The target was a bacterial acyl-CoA-binding protein.

Target sequence: MELSEQFNAASERVNHLPSRPSNDDLLALYGLYKQATEGDVTGERPGGFDFKAIAKYDAWKEVQGLSSEEAMQRYIALVDRLEQEA

Starting minibinder: SKKELKKELKKLMKQLSKKARKKVEEYLEEAKKNGKPFSFIELIDYYLGDFEDDEEERIFWEAMKLIFIIYDN

Structure prediction before any mutation:
Amino acid sequence: MELSEQFNAASERVNHLPSRPSNDDLLALYGLYKQATEGDVTGERPGGFDFKAIAKYDAWKEVQGLSSEEAMQRYIALVDRLEQEA
Amino acid sequence: SKKELKKELKKLMKQLSKKARKKVEEYLEEAKKNGKPFSFIELIDYYLGDFEDDEEERIFWEAMKLIFIIYDN
Repeated sequence: MELSEQFNAASERVNHLPSRPSNDDLLALYGLYKQATEGDVTGERPGGFDFKAIAKYDAWKEVQGLSSEEAMQRYIALVDRLEQEA
Repeated sequence: SKKELKKELKKLMKQLSKKARKKVEEYLEEAKKNGKPFSFIELIDYYLGDFEDDEEERIFWEAMKLIFIIYDN
């Protein structure tokens, strides 16, 4: 199975995790997904009091520089870990 | 069976605050209209929301998972 197919399957598996991931793990999944599909973070860090938008931007920025392949691999590994810890 | 899952979903929704229940209802209506649930990336703002306590977060997660199971074709 190609890496992109494994990544798409992991994205589906995340919807069926037995336990709610921590907010940090939710944001890590978000950041890795964005890096894998869109590349490096773009735009300015959100201002004001939009703490969800800030957290999402920061999570994506944290993984900037990873190739799409590396981001996909880390995403899959995180989903695997979350399935095992549940 | 889908009948049993829908009964369980109703039980979980009754345990949620009005605010959290409204969010589940919004998602449920979208899943019905679209014939499939939202992706995780579309749902992250729902999960990062403000909940009364950890028990409500857990119940919300379970309700959203049931919708995925019921409406994922």

All structures and binding changes described here came from computational prediction, and none was measured in the lab.

Round 1 applied I44H/D45Q/L48T to the starting design, the first template, and the predicted effect was strongly negative. Binder I44 had rested against target L26, Y30 and K56, D45 had formed a salt bridge with that lysine, and L48 had touched target N23, L27 and K52. The variant could not be placed reliably on the target. Losing hydrophobic surface and a charge pair together was a plausible cause.

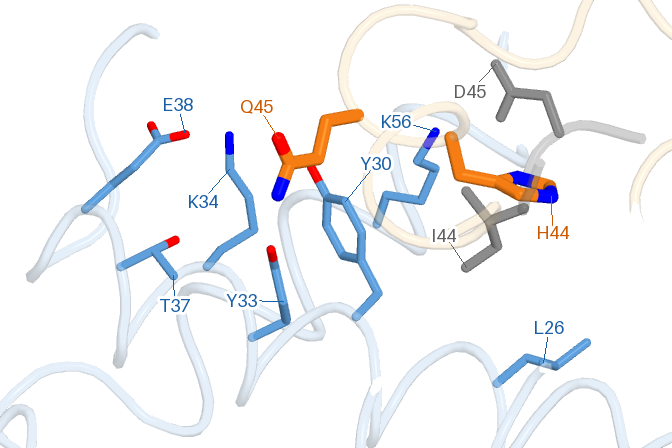
I44H and D45Q near target L26, Y30 and K56, with old side chains in gray, new ones in orange and target residues in blue. In every panel, a dashed line is a polar contact in that particular model; a bond that most other predictions lack is treated as absent in the text.

In round 2, L48Y/E57D/W61L had a large negative predicted effect. In the template, E57 paired with target R20, while W61 lay along target S19, R20 and P21. A shorter acid and a smaller hydrophobe may have reached this loop poorly, but no dependable complex emerged, and the bulkier residue at binder position 48 could also have been responsible.

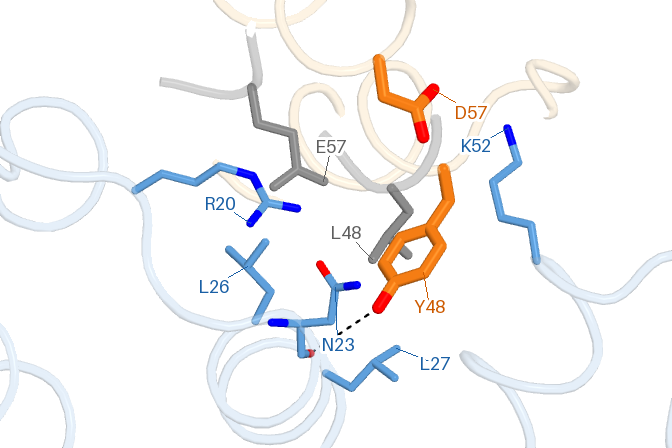
L48Y and E57D beside target R20, N23, L27 and K52.

Round 3 tested W61D alone, with a strongly negative predicted effect. Besides covering the target loop, the tryptophan had donated a hydrogen bond to the backbone of target L17. Aspartate offers neither a broad ring nor that donor, which probably explained why the binder no longer had a well-defined position.

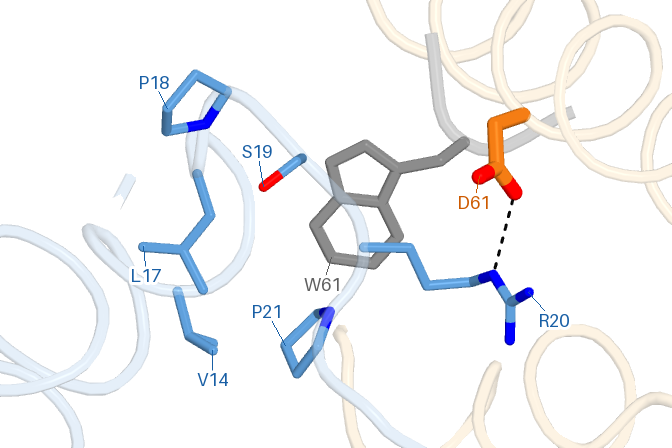
W61D at the target loop from L17 to P21.

Round 4 introduced I44L/R58E, and the predicted effect was positive. Binder L44 kept the same target neighbors as the isoleucine: L26, Y30 and K56. Binder R58 had made no lasting contact, whereas E58 lay against target R20 and hydrogen-bonded to its backbone. Binder D45 also settled against target K52, and binder K65 against target N15. An acid should suit the surroundings of an arginine better than another positive charge, although the edits were not tested apart. Both entered the template.

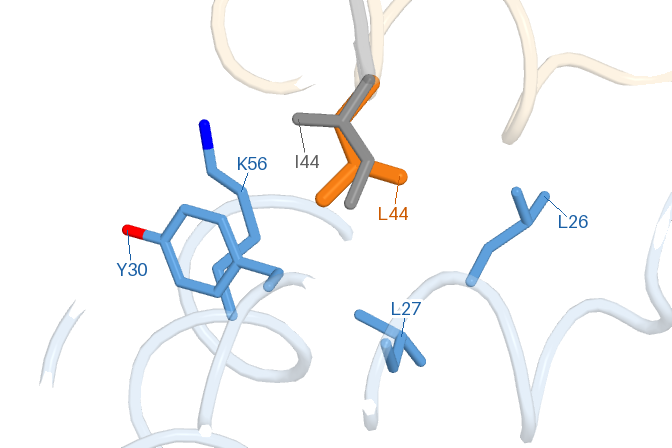
I44L among target L26, L27, Y30 and K56.

For I41Y/Y47D in round 5, the predicted effect was strongly negative. Binder I41 had leaned on target Y30 and Y33, and binder Y47 had shared a backbone hydrogen bond with target R20. The variant's placement was too uncertain to read new contacts. Crowding at position 41 and the loss of a ring at 47 were both possible explanations.

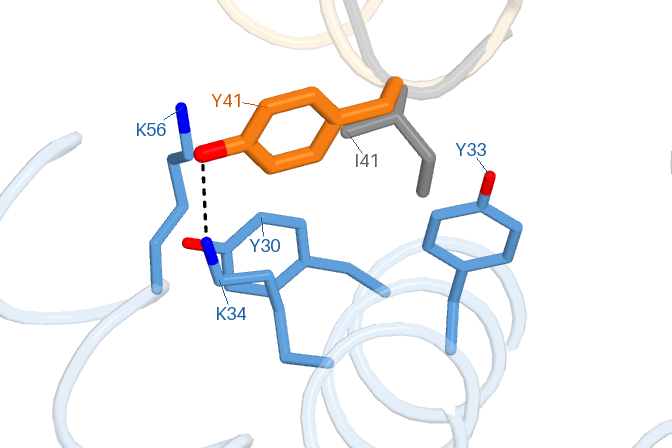
I41Y next to target Y30, Y33 and K34.

Round 6 combined F40T/E58R/F68L and produced a large negative predicted effect. Binder F40 had occupied a hydrophobic patch formed by target V14, L26 and L29, and binder F68 had covered target N15 and H16. The edits removed both rings and returned a positive charge to the vicinity of target R20. No trustworthy arrangement remained, and the damage could not be assigned to one edit.

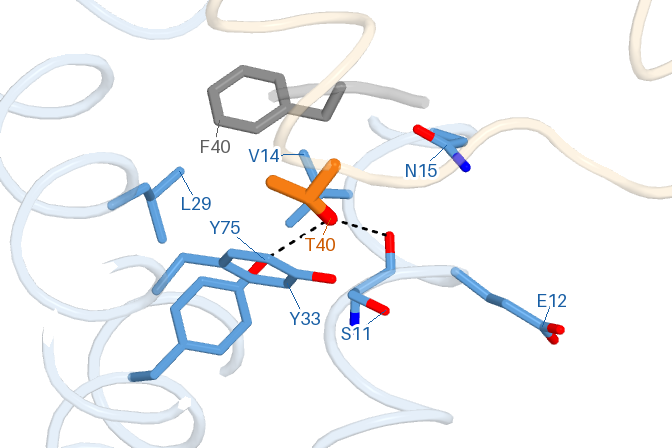
F40T near target V14, L29 and Y33.

L44W followed in round 7, and its predicted effect was strongly negative. The leucine had fitted between target L26, Y30 and K56, but with tryptophan the binder found no convincing seat. Since both isoleucine and leucine had been accommodated, the indole was probably too large for the space.

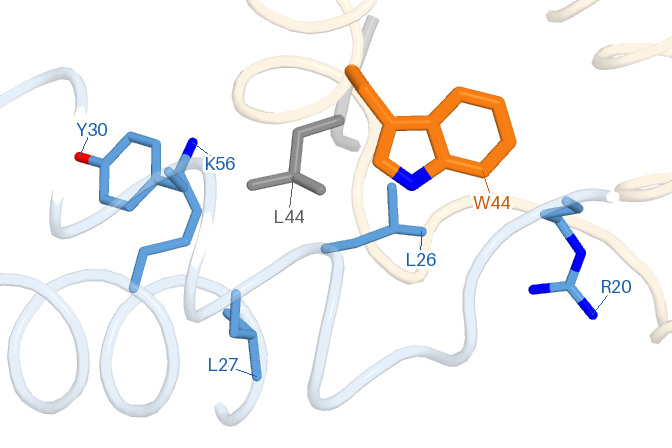
L44W among target L26, Y30 and K56.

In round 8 the edit was F40L, and the predicted effect was negative. Leucine still touched target V14 and L26 and gained a backbone hydrogen bond to target N15, but it no longer reached L29. Binder E58 and K65 also lost their close fit against target R20 and N15, respectively. The smaller side chain seemed to fill the hydrophobic patch less completely.

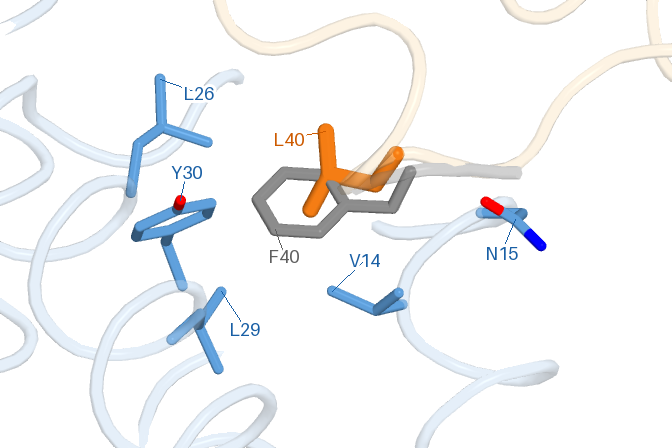
F40L facing target V14, L26 and L29.

Round 9 tried F40M, with a strongly negative predicted effect. Methionine retained the contacts with target V14, L26 and L29 and added a backbone hydrogen bond to N15, while binder E58 no longer lay against target R20. These contacts did not explain the size of the drop. A flat, rigid ring may have supplied a fit that neither aliphatic replacement could reproduce.

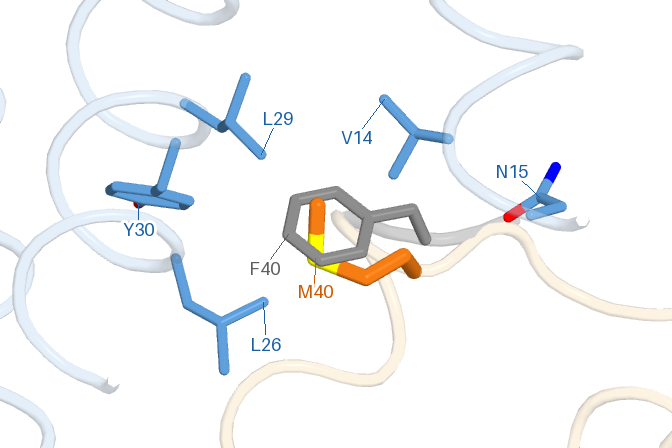
F40M beside target V14, N15, L26 and L29.

The predicted effect of L48V/E57P/W61Y in round 10 was strongly negative. The template's contacts, from L48 to target N23, L27 and K52 and from E57 and W61 to the target's R20 loop, gave way to an uncertain complex. Proline may have disturbed the binder's fourth helix, and tyrosine may have missed the hydrogen bond that tryptophan made to target L17. Valine also offered less reach than leucine.

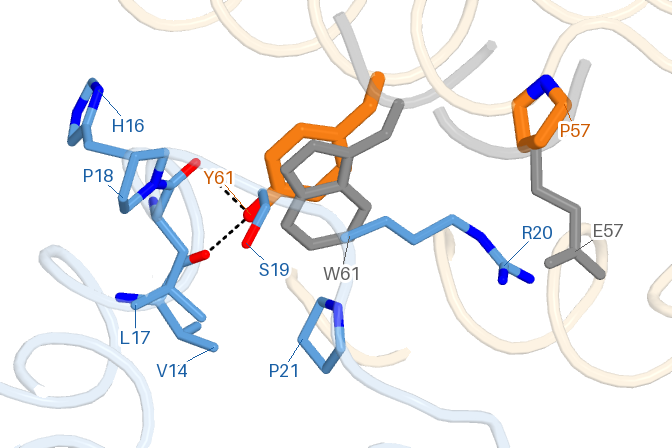
W61Y and E57P along target L17, S19, R20 and P21.

Round 11 brought E57Q/E58A/E62W, for a large negative predicted effect. Binder Q57 stayed against target R20 but lost the salt bridge, and A58 gave up the glutamate's contact and hydrogen bond with the same arginine. Binder W62 only grazed target P18, as E62 had. Binder K65 also lost its contact with target N15 and its bond to the L17 backbone. The hold on this loop appeared to loosen broadly, with no single edit isolated as the cause.

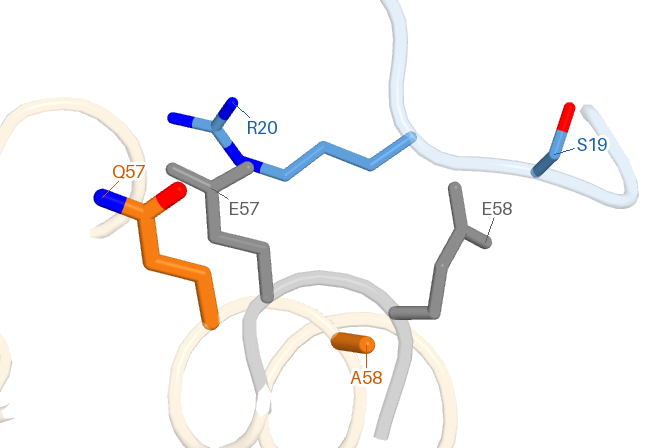
E57Q and E58A beside target S19 and R20.

Round 12 tested F68Y, and the predicted effect was positive. The ring remained against target N15 and H16, but the tyrosine also touched target E12 and hydrogen-bonded to E12 and N15. Its hydroxyl apparently suited this polar stretch of helix well enough to outweigh a lost contact between binder K65 and target N15. Y68 was carried forward in the template.

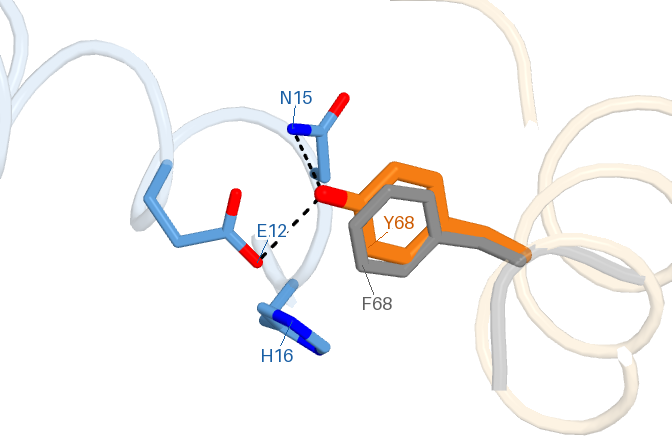
F68Y alongside target E12, N15 and H16.

In round 13, F40Y had a strongly negative predicted effect. The phenylalanine had sat among target V14, L26 and L29, and the tyrosine variant could not be positioned with confidence. Unlike the polar neighbors of binder position 68, these side chains offer a hydroxyl no partner, so it was probably too bulky or too costly to bury.

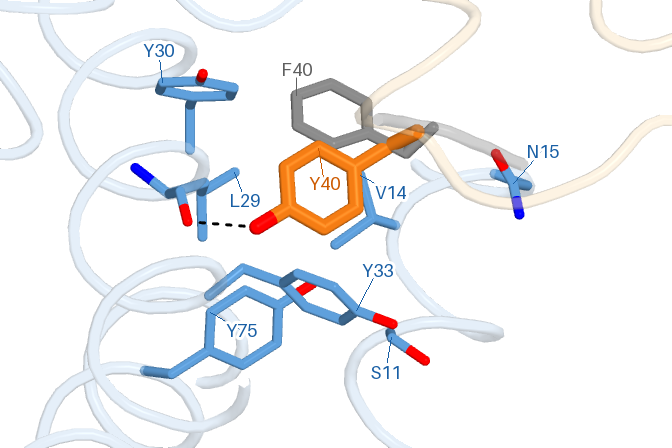
F40Y near target V14, L29, Y33 and Y75.

With I41L/D50E/E57A in round 14, the predicted effect was positive. Binder L41 kept target Y30 and Y33 and extended to K34. Binder E50 hydrogen-bonded to target N23, where the shorter aspartate had made no consistent contact. A57 lost the salt bridge and merely brushed target R20, so that charge pair was dispensable in this combination.

Elsewhere, binder F40 shifted from target L26 toward Y30 and Y33, binder Y47 gained a hydrogen bond to target N15, and binder D45 let go of target K52. The benefit may have come from the new direct contacts or from this wider adjustment. All three edits joined the template.

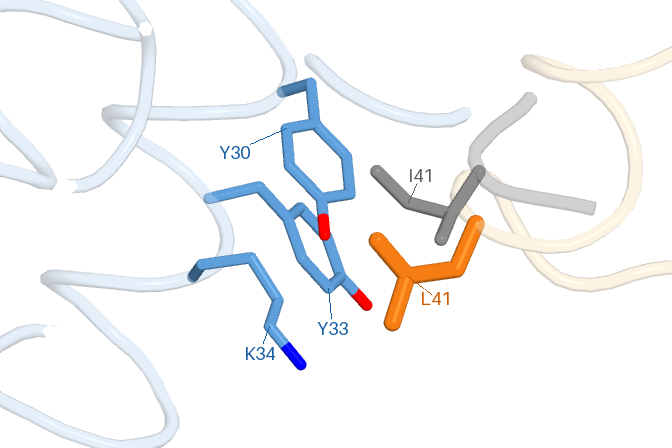
I41L next to target Y30, Y33 and K34.

Round 15 paired K6E/F40L, and the predicted effect was strongly negative. Binder position 6 did not engage the target with either residue. F40 had by now nestled against target L29, Y30, Y33 and Y75, whereas leucine reached only V14. Hydrogen bonds from binder Y47 to target N15 and from binder G49 to target R20 also disappeared. Given round 8, losing the ring was the likelier cause.

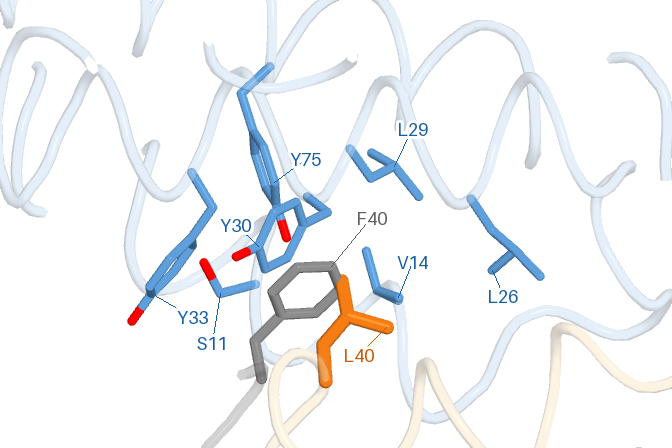
F40L among target V14, L29, Y30, Y33 and Y75.

F40V/D45L/G49P, in round 16, gave a large negative predicted effect. The edits took away the binder's ring at 40 and the acid that paired with target K56. They also put proline in a binder loop where glycine had made backbone hydrogen bonds to target R20 and N23. Any of these changes could have accounted for the lack of a reliable complex.

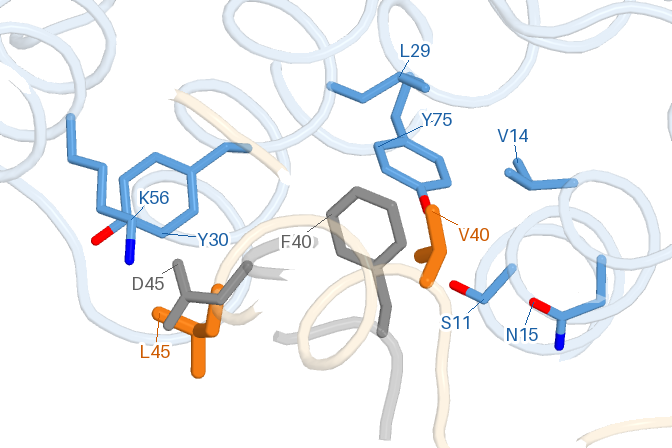
F40V and D45L near target L29, Y30, K56 and Y75.

Round 17 made the edits F51Y/A57L/K65Q, whose predicted effect was strongly negative. Binder Y51 lost the phenylalanine's contact with target R20, although L57 now leaned on that arginine. Binder Q65 touched target N15 in place of the lysine's contact with H16 and hydrogen bond to the L17 backbone. Farther away, binder F40 left target Y30 and Y33, and binder L41 left K34, suggesting that changes at the loop had shifted the whole binder.

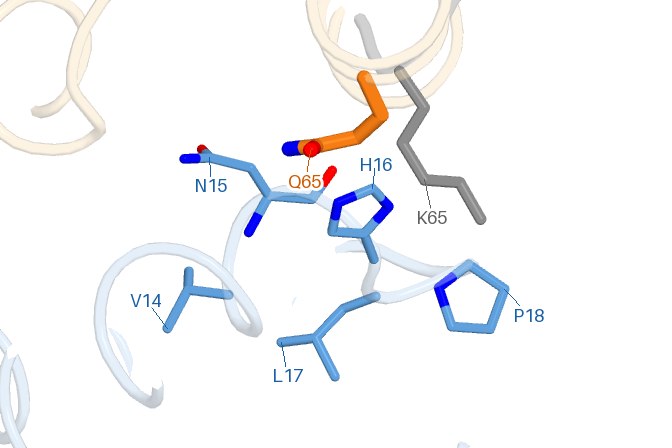
K65Q beside target N15, H16 and L17.

In round 18, the predicted effect of L44P/L48W/G49Y was strongly negative. Binder P44 lost the contacts with target L26, Y30 and K56, and Y49 lost the glycine's backbone bonds to target R20 and N23. Binder W48 kept target L27 and K52 and reached A55, but left N23 and L26. Binder F40 also came away from target L29, Y30 and Y33. Proline may have distorted the binder's third helix, though the bulky loop residues could have contributed.

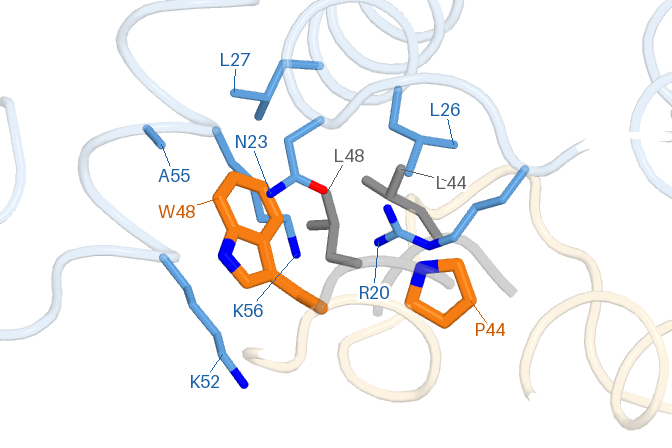
L48W and L44P near target L26, L27, K52, A55 and K56.

Round 19 applied F40T/W61K/Y68N, with a strongly negative predicted effect. The binder lost the rings that had met the target's L29 patch, its loop from L17 to P21, and its helix at E12, N15 and H16. No credible placement was found, probably because the polar replacements could not cover the same surfaces.

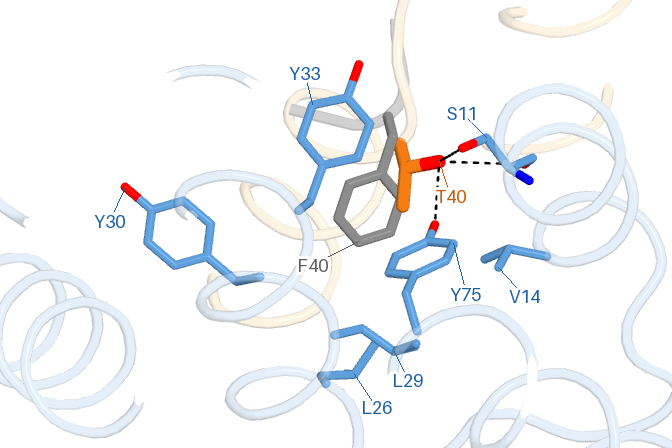
F40T facing target L29, Y30, Y33 and Y75.

The best design overall was the template from round 14, which carried I41L/I44L/D50E/E57A/R58E/F68Y. Relative to the start, the predicted effect was strongly positive, and the interface was modelled with confidence.

Final sequence: SKKELKKELKKLMKQLSKKARKKVEEYLEEAKKNGKPFSFLELLDYYLGEFEDDEEAEIFWEAMKLIYIIYDN

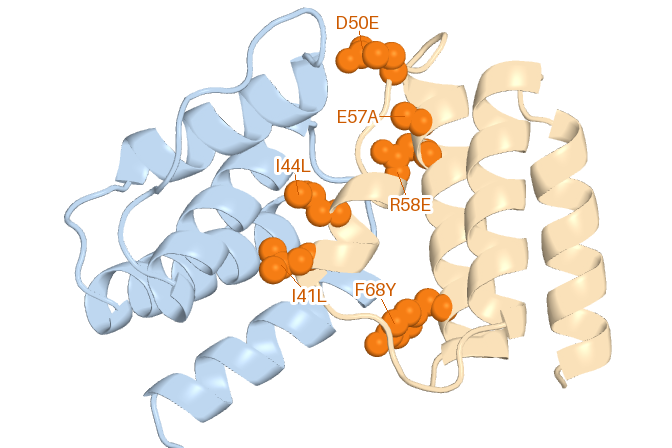
The whole final complex, with the target in pale blue, the binder in pale orange and side chains that differ from the start as orange spheres.

Against this target, the predictions favored a hydrophobic binder face built around F40, which met target L29, Y30, Y33 and Y75. Leucine, methionine and tyrosine each did worse there as single edits. Around it, the preferred design had medium-sized aliphatic side chains, with leucines at 41, 44 and 48 covering the target helix from N23 to K34, and an acid at 45 pairing with target K56.

Along the target loop from L17 to P21, the predictions favored tryptophan at binder position 61, with its broad ring and hydrogen bond to the backbone. Binder Y47, G49, E50, F51, E58 and K65 added contacts on and around this loop, though their roles were only tested in combinations. At binder position 68, tyrosine was preferred to phenylalanine, its hydroxyl finding partners in target E12 and N15.

The changes to avoid, by these predictions, were replacing binder F40 or W61, putting a hydroxyl into the hydrophobic patch, and overfilling position 44. Combinations that introduced proline at the interface or removed the acid at 45 or 58 also fared poorly.